An arginine at the start of a helix is the most distinctive residue of this site, offering a binder both a positive charge and a long, partly nonpolar stem. It belongs to an HTH luxR-type domain-containing protein from Actinomycetes, of which our target may be a single domain. All structures and binding changes here come from computer prediction, not from laboratory measurement.

Target sequence: MRTVAAGAAILSPAVIRRLIDHVADPLAGPRRARARERLTALTGREREVALALGRGLSNAEIGAELGMSVPTAKGHVSRLLSKLDLNNRVQVALLVHDADLPD

Starting design, a 77-residue minibinder: MEEKLEKAGKKLLKRAKKKGIISKKKLEDALILFVLPDLKKMRKLKAAGKPDEFPAYIAKREKRADGLIADVENEPN

Predicted complex (target, then binder):
Amino acid sequence: MRTVAAGAAILSPAVIRRLIDHVADPLAGPRRARARERLTALTGREREVALALGRGLSNAEIGAELGMSVPTAKGHVSRLLSKLDLNNRVQVALLVHDADLPD
Amino acid sequence: MEEKLEKAGKKLLKRAKKKGIISKKKLEDALILFVLPDLKKMRKLKAAGKPDEFPAYIAKREKRADGLIADVENEPN
Repeated sequence: MRTVAAGAAILSPAVIRRLIDHVADPLAGPRRARARERLTALTGREREVALALGRGLSNAEIGAELGMSVPTAKGHVSRLLSKLDLNNRVQVALLVHDADLPD
Repeated sequence: MEEKLEKAGKKLLKRAKKKGIISKKKLEDALILFVLPDLKKMRKLKAAGKPDEFPAYIAKREKRADGLIADVENEPN
């Protein structure tokens, strides 16, 4: 159906190769520095949530890892999005990835 | 290494199909969230001289897909 066809397009070897190339250190220095600067504004709890999003964790996994309910985790994600002026968690994950922080 | 990431993406597509995701943008977002940590892990293992540990890492993470799909579906583009 339409969903399958769209998914097949984003799973082609070419798309996977572009994702790998994106993370393989093209312009890491300046982009990394800007991403790290944006993350310095986060408090300890906000930073924990942002890093968890960079690891691909769901609200349920964030809650389990950080000791909070799923609705509370969802609320923290929403506040984080507002603070960073981002629309969704994928944008946070990409920002965290660009920052290339030590785990 | 590309082949293992492609397999992982195909599993995400199967789970998205089960949940009825119909937006191309939402599928791309879910794929990015699912694959991006894997790419970071691959880079770290390669830099540490341990690329052989990547297949075991990939095998452990399949449960993550369902939660990611649901959360991505509920947020704006």

That arginine is the target's Arg89, and the binder's Asp71 and Glu75 both form salt bridges with it. The binder's second helix lays Leu31, Ile32, Leu33, Leu36 and Leu39 across a surface that includes the target's Leu19, Val23, Val90 and His97. Every mutation is in the binder, and each trial is made from and compared with the current lead, initially the starting design.

Trial 1 combines Ile21Leu, Glu28Tyr, Leu39Glu and Glu75Arg, and predicted binding moves downward. No reliable pose emerges, so we reason from the old contacts. Leu39 covers the target's Leu19, Ile20 and Val23, an oily setting for a glutamate, while an arginine at 75 would face the target's Arg89 with a like charge. Either could contribute.

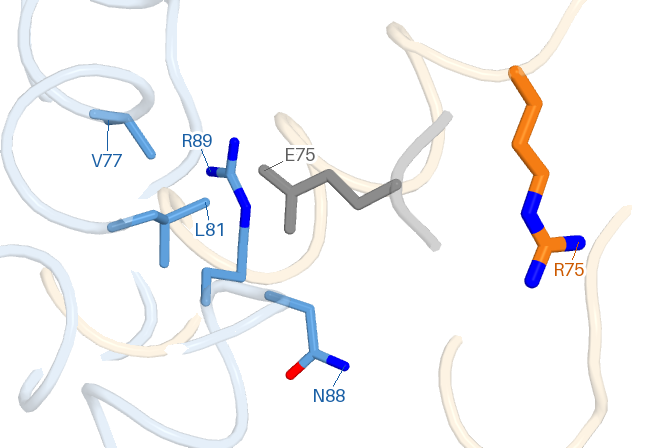
Glu75Arg, laid onto the earlier pose near the target's Asn88 and Arg89, with the old side chain gray, the new one orange and target residues blue. Throughout, dashed lines are the polar contacts of just the one model drawn; a bond that most other predictions lack is treated as absent in the text.

Trial 2 tries Gly9Ile, Pro37His, Arg43Ser and Pro76Ser; binding drops, per the model, and the binder's placement becomes uncertain. In the lead, Pro37 rests against the target's Arg55, Arg43 hydrogen-bonds to the backbone of its Val23, and the backbone of Pro76 bonds to its Asn88. Serine may lack arginine's reach and proline's rigidity, but the four effects cannot be separated.

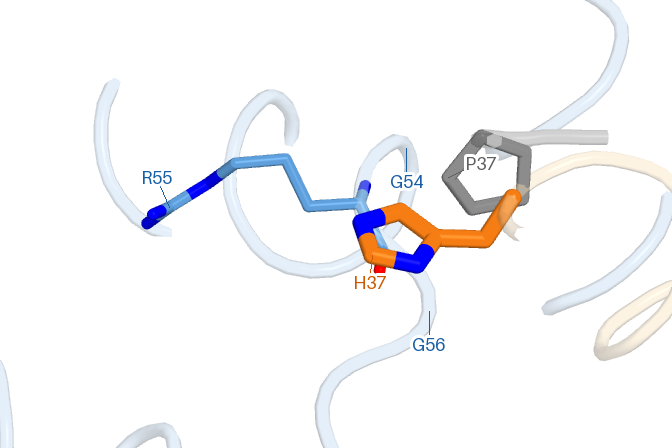
Pro37His beside the target's Gly54, Arg55 and Gly56.

In trial 3 the change is Leu36Gln with Glu75His, and the computed verdict is destabilizing, with no dependable pose. Glutamine brings a polar amide where leucine lay against the target's Ala93 and His97, and histidine cannot replace the negative charge that paired with its Arg89. Both are plausible costs.

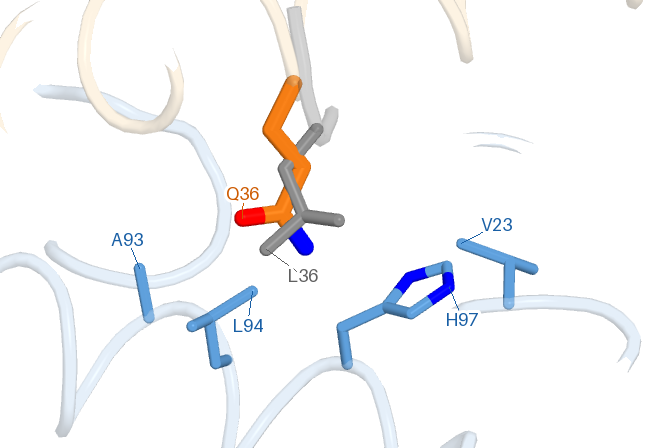
Leu36Gln among the target's Val23, Ala93, Leu94 and His97.

In trial 4, Lys24Pro and Asp71Glu render the binder far stickier in the prediction. Glu71 keeps the aspartate's hydrogen bonds to the target's Asn59 and its salt bridge to Arg89, and also touches Ser58. Lys24 only grazed the target's Ile10 and Pro24 makes no lasting contact, though the binder's Glu6 now meets that isoleucine. Proline often suits the first turn of a helix, so it may help by steadying the second one. This variant becomes the current lead.

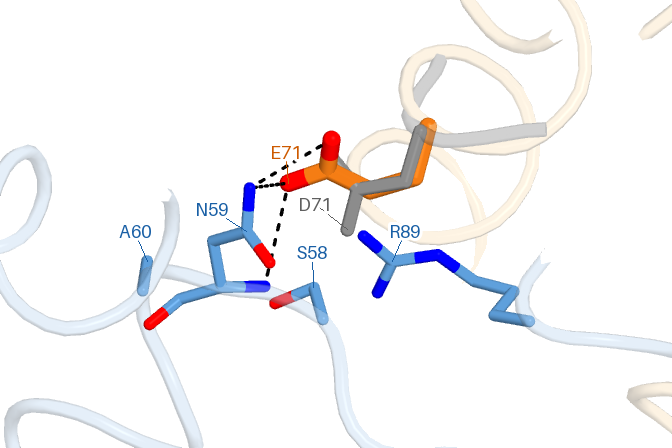
Asp71Glu with the target's Ser58, Asn59 and Arg89.

The Lys25Arg and Glu71Tyr variant of trial 5 is predicted to bind far less strongly, and the model cannot place it with confidence. Arginine retains a positive charge that already sat near the target's Arg18. Tyrosine is the more drastic change, putting a neutral ring where a carboxylate served the target's Asn59 and Arg89, and so is the likelier cause.

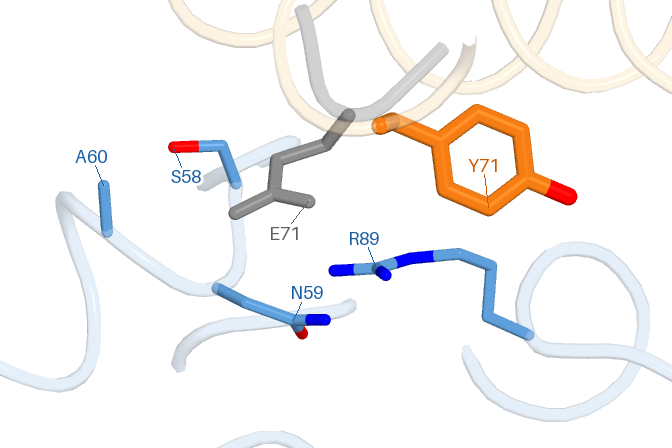
Glu71Tyr with the target's Ser58, Asn59 and Arg89.

With Asp29Asn and Glu71Asp, the complex of trial 6 is predicted to be tighter than that of the current lead. Asp71 makes the same contacts as Glu71, so either acid seems to serve. Asn29 stays against the target's Val90 but gives up a salt bridge to its Arg18. The pose shifts: the binder's Ile32 reaches the target's Leu94, its Lys25 moves away from the like-charged Arg18, and its Glu6 and Lys10 leave the target's Ile10. The new seating may outweigh the lost bridge. Both mutations are carried forward.

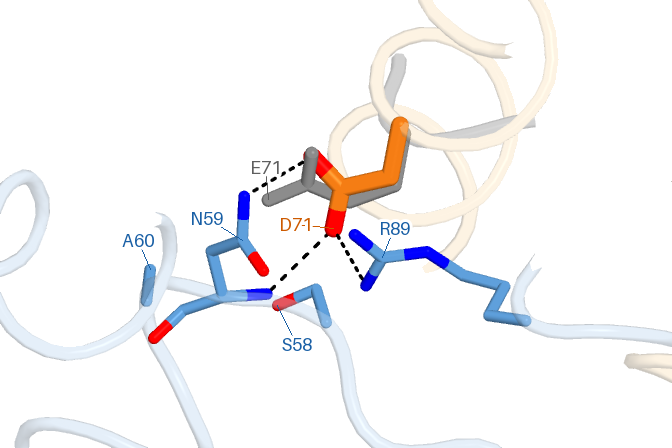
Glu71Asp with the target's Ser58, Asn59 and Arg89.

For trial 7, with Lys17Gln, Leu36Phe, Pro37Gly and Arg64Asp, the predicted direction is downward. Phe36 adds the target's His22 and Ala93 to the leucine's partners, but the binder's Ile32 loses the target's Leu94. Gln17 lets go of the target's Ala8, and Gly37 only skims its Arg55 and Gly56. Asp64 places a negative charge beside the target's Glu61, a likely repulsion. The binder's Arg61 gains a salt bridge to that glutamate, apparently without making up the difference.

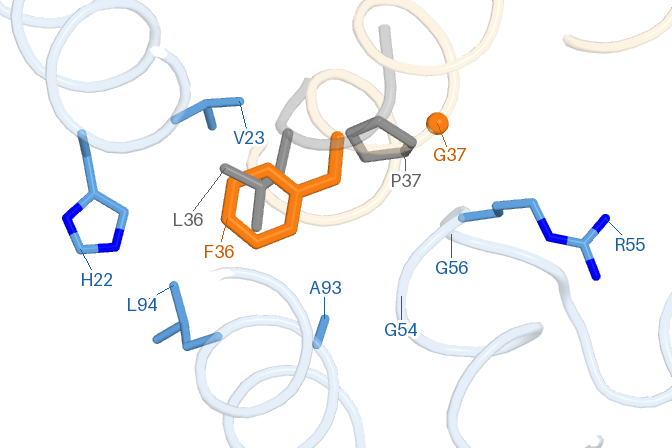
Leu36Phe and Pro37Gly with the target's His22, Val23, Arg55 and Leu94.

Trial 8 tries Glu6Ile and Pro76Leu; modelled binding drops sharply. Position 6 trades contact with the target's Ile16 for contact with its Arg17. Pro76 had rested against the target's Asn87 and made a backbone hydrogen bond to its Asn88, and Leu76 holds neither. The proline ring may be what shapes the binder's tail for that bond.

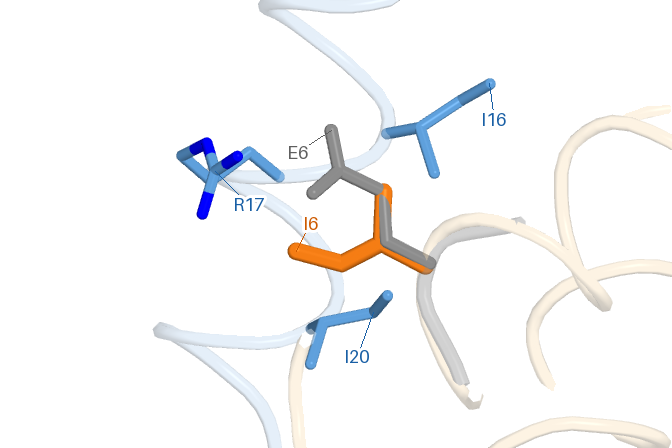
Glu6Ile near the target's Ile16, Arg17 and Ile20, with the old binder laid onto the new pose.

In trial 9 the change is Arg61Leu with Gly67Ile, predicted to be strongly destabilizing, and no trustworthy pose remains. The binder's Arg61 donated a hydrogen bond to the backbone of the target's Gly56, which a leucine side chain cannot do. Gly67 lay just within reach of the target's Ser58, where a branched isoleucine may not fit.

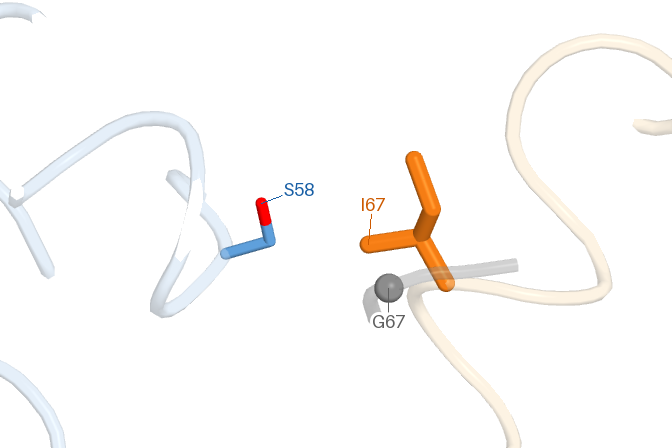
Gly67Ile beside the target's Ser58.

In trial 10, Glu6Ile, Gly9Ala, Arg15Leu and Lys17Arg make the binder stickier, according to the model. The contacts do not explain it. Ile6 gives up the glutamate's contact with the target's Ile16, positions 9 and 15 have no steady partner before or after, and Arg17 only brushes the target's Gly7 and Ala8, where lysine had leaned on Ala8. Alanine favors a helix more than glycine does, so a firmer first helix is one possibility. All four pass into the current lead. Since Glu6Ile is tolerated here, Pro76Leu looks the likelier cause of the loss in trial 8.

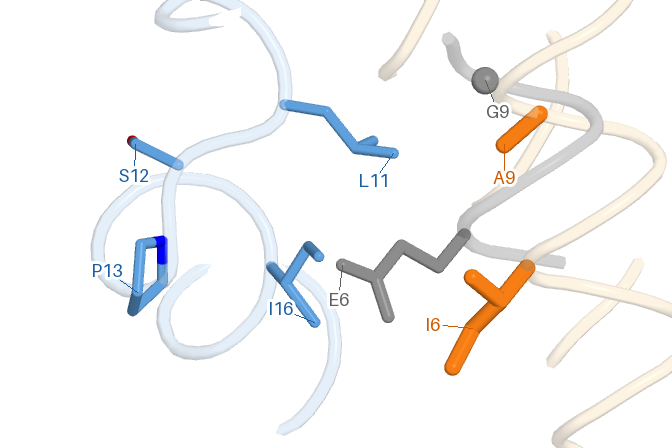
Glu6Ile and Gly9Ala near the target's Leu11, Ser12, Pro13 and Ile16.

The Leu68Thr and Asp71Trp variant of trial 11 is expected to bind much less strongly, and its position on the target is unresolved. Leu68 had only light contact with the target's Gly56 and Ser58, whereas Asp71 bonded to its Asn59 and Arg89. As with tyrosine, a bulky neutral ring seems a poor substitute for the acid.

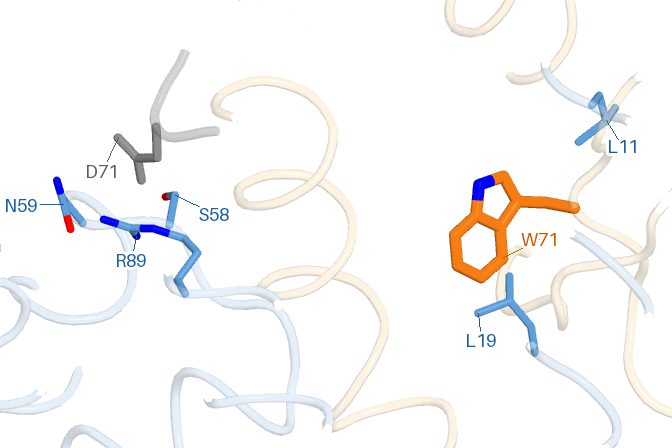
Asp71Trp, laid onto the earlier pose, with the target's Ser58, Asn59 and Arg89.

With Pro24Glu and Pro76Asp, the complex of trial 12 is predicted to be looser than that of the current lead. Position 24 loses only a faint touch on the target's Ile10. Asp76 loses the proline's contacts with the target's Asn87 and Asn88, and the neighboring binder residue Asn77 loses its own backbone bond to Asn88. This again suggests that proline organizes the tail, although the change at 24 may also matter.

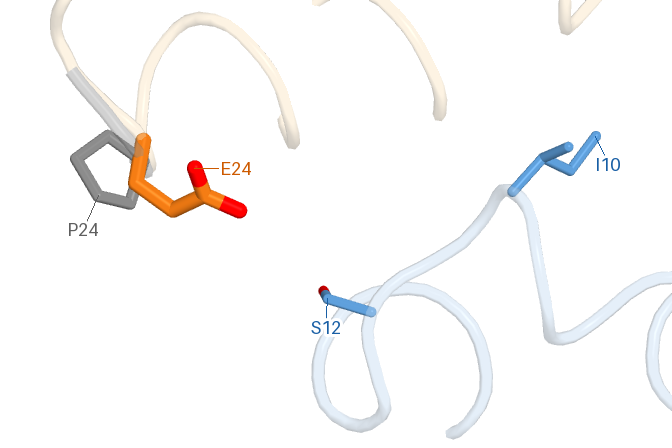
Pro24Glu near the target's Ile10 and Ser12.

For trial 13, with Pro37Val and Gly67Ser, predicted binding heads downward. Locally little seems amiss: Val37 still meets the target's Arg55, and Ser67 gains a hydrogen bond to its Ser58. Elsewhere the binder gains contacts with the target's Ala24 and Arg89, but its Asn29, Leu39 and Arg61 lose the target's Val90, Ile20 and Gly56, respectively. A new hydrogen bond need not pay off when the surrounding fit changes.

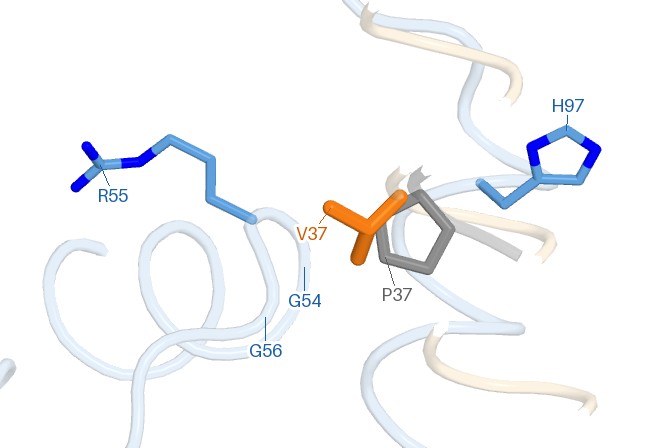
Pro37Val with the target's Gly54, Arg55, Gly56 and His97.

Trial 14 tries Ala9Leu, Leu33Met, Leu36Val and Gly67Tyr; binding falls steeply, per the model, leaving no credible pose. Leu33 fitted against the target's Gly56, Arg89 and Val90, and Leu36 against its Val23, Leu94 and His97. Their replacements are still nonpolar, so shape may matter as well as oiliness. The added bulk at 9 and 67 could equally be responsible.

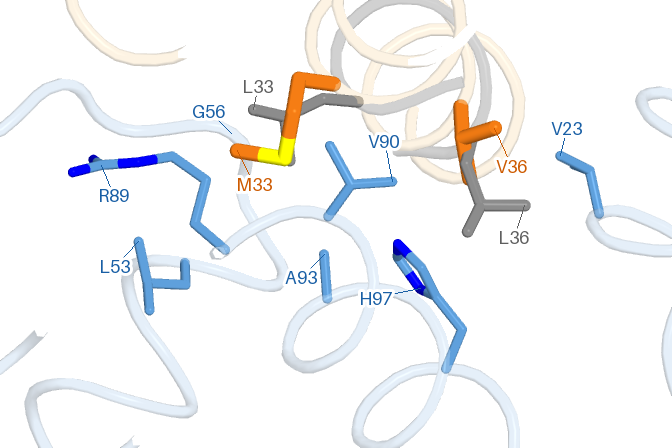
Leu33Met and Leu36Val with the target's Val23, Arg89, Val90 and His97.

In trial 15 the change is Ile6Phe with Leu33Glu, and the computed verdict is strongly destabilizing, with the docking left in doubt. Ile6 had no lasting target contact, so suspicion falls mainly on position 33. A glutamate near the target's Arg89 might look attractive, but this position also covers its Gly56 and Val90, and burying a charge there is probably costly.

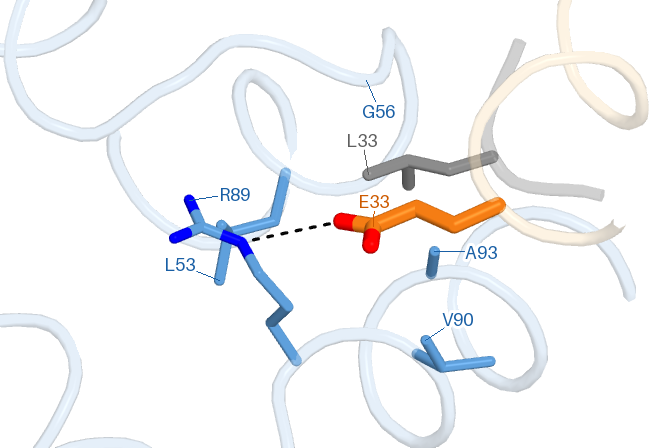
Leu33Glu among the target's Gly56, Arg89 and Val90.

In trial 16, Pro37Lys and Glu75Asn leave the binder far less sticky in the prediction, without a settled pose. Lysine would bring a positive charge to the target's Arg55, where proline had nestled. Asparagine is shorter than glutamate and neutral, so it cannot keep the salt bridge to the target's Arg89. Both changes seem ill suited to these arginines.

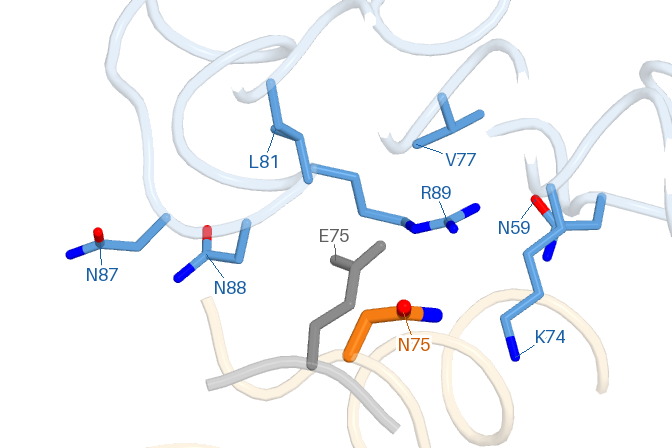
Glu75Asn, laid onto the earlier pose, near the target's Asn87, Asn88 and Arg89.

The Leu13Phe and Leu36Phe variant of trial 17 is predicted to bind less strongly. Phe13 keeps the leucine's partners, the target's Ile10 and Leu11. Phe36 retains the target's Val23 and Leu94 and gains Leu19 and His22, but loses His97. The contacts give no clear reason for the decline, though both variants carrying Phe36 fall behind, hinting that a larger ring offers no advantage.

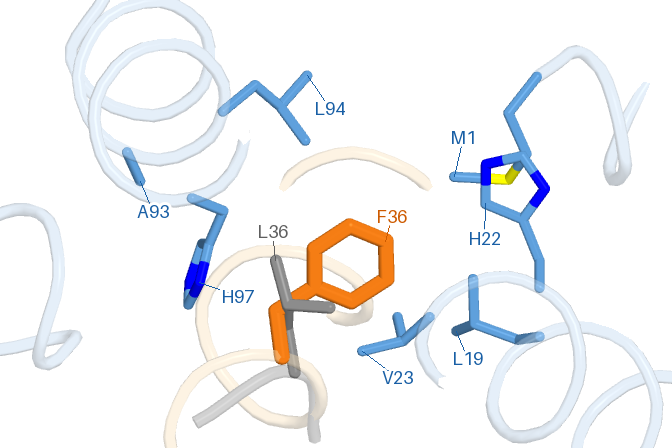
Leu36Phe among the target's Leu19, His22, Val23, Leu94 and His97.

The best design overall is that of trial 10, which has a confidently modelled interface and is predicted to bind far better than the start. It carries Glu6Ile, Gly9Ala, Arg15Leu, Lys17Arg, Lys24Pro and Asp29Asn, with position 71 back at aspartate.

Final sequence: MEEKLIKAAKKLLKLARKKGIISPKKLENALILFVLPDLKKMRKLKAAGKPDEFPAYIAKREKRADGLIADVENEPN

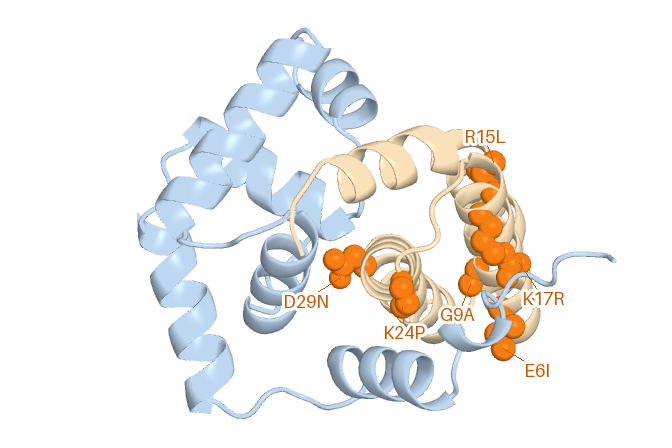
The final complex, with the target pale blue, the binder pale orange and side chains that differ from the start as orange spheres.

What does this target want? Mutations always came in groups, so each preference is an inference. The predictions favor acids at binder positions 71 and 75 facing the target's Arg89, with either aspartate or glutamate at 71 also bonding to its Asn59. They favor keeping an aliphatic face of Ile32, Leu33, Val35, Leu36 and Leu39 over the target's Leu19, Ile20, Val23, Val90, Leu94 and His97, with the binder's Leu13 and Leu27 covering the target's Ile10.

Around that core, they favor the binder's Pro37 against the target's Arg55, its Arg61 and Arg64 toward the target's Gly56 and Glu61, and its Pro76 holding the tail at the target's Asn88. The retained mutations lie mostly at or beyond the edge of the interface, including a proline at the start of the second helix and an alanine within the first. The predictions disfavor charged or polar side chains at binder positions 33, 36 and 39, aromatic rings at 36 or 71, enlarging Gly67, losing the acid at 75, and placing like charges beside the target's Arg55, Glu61 or Arg89.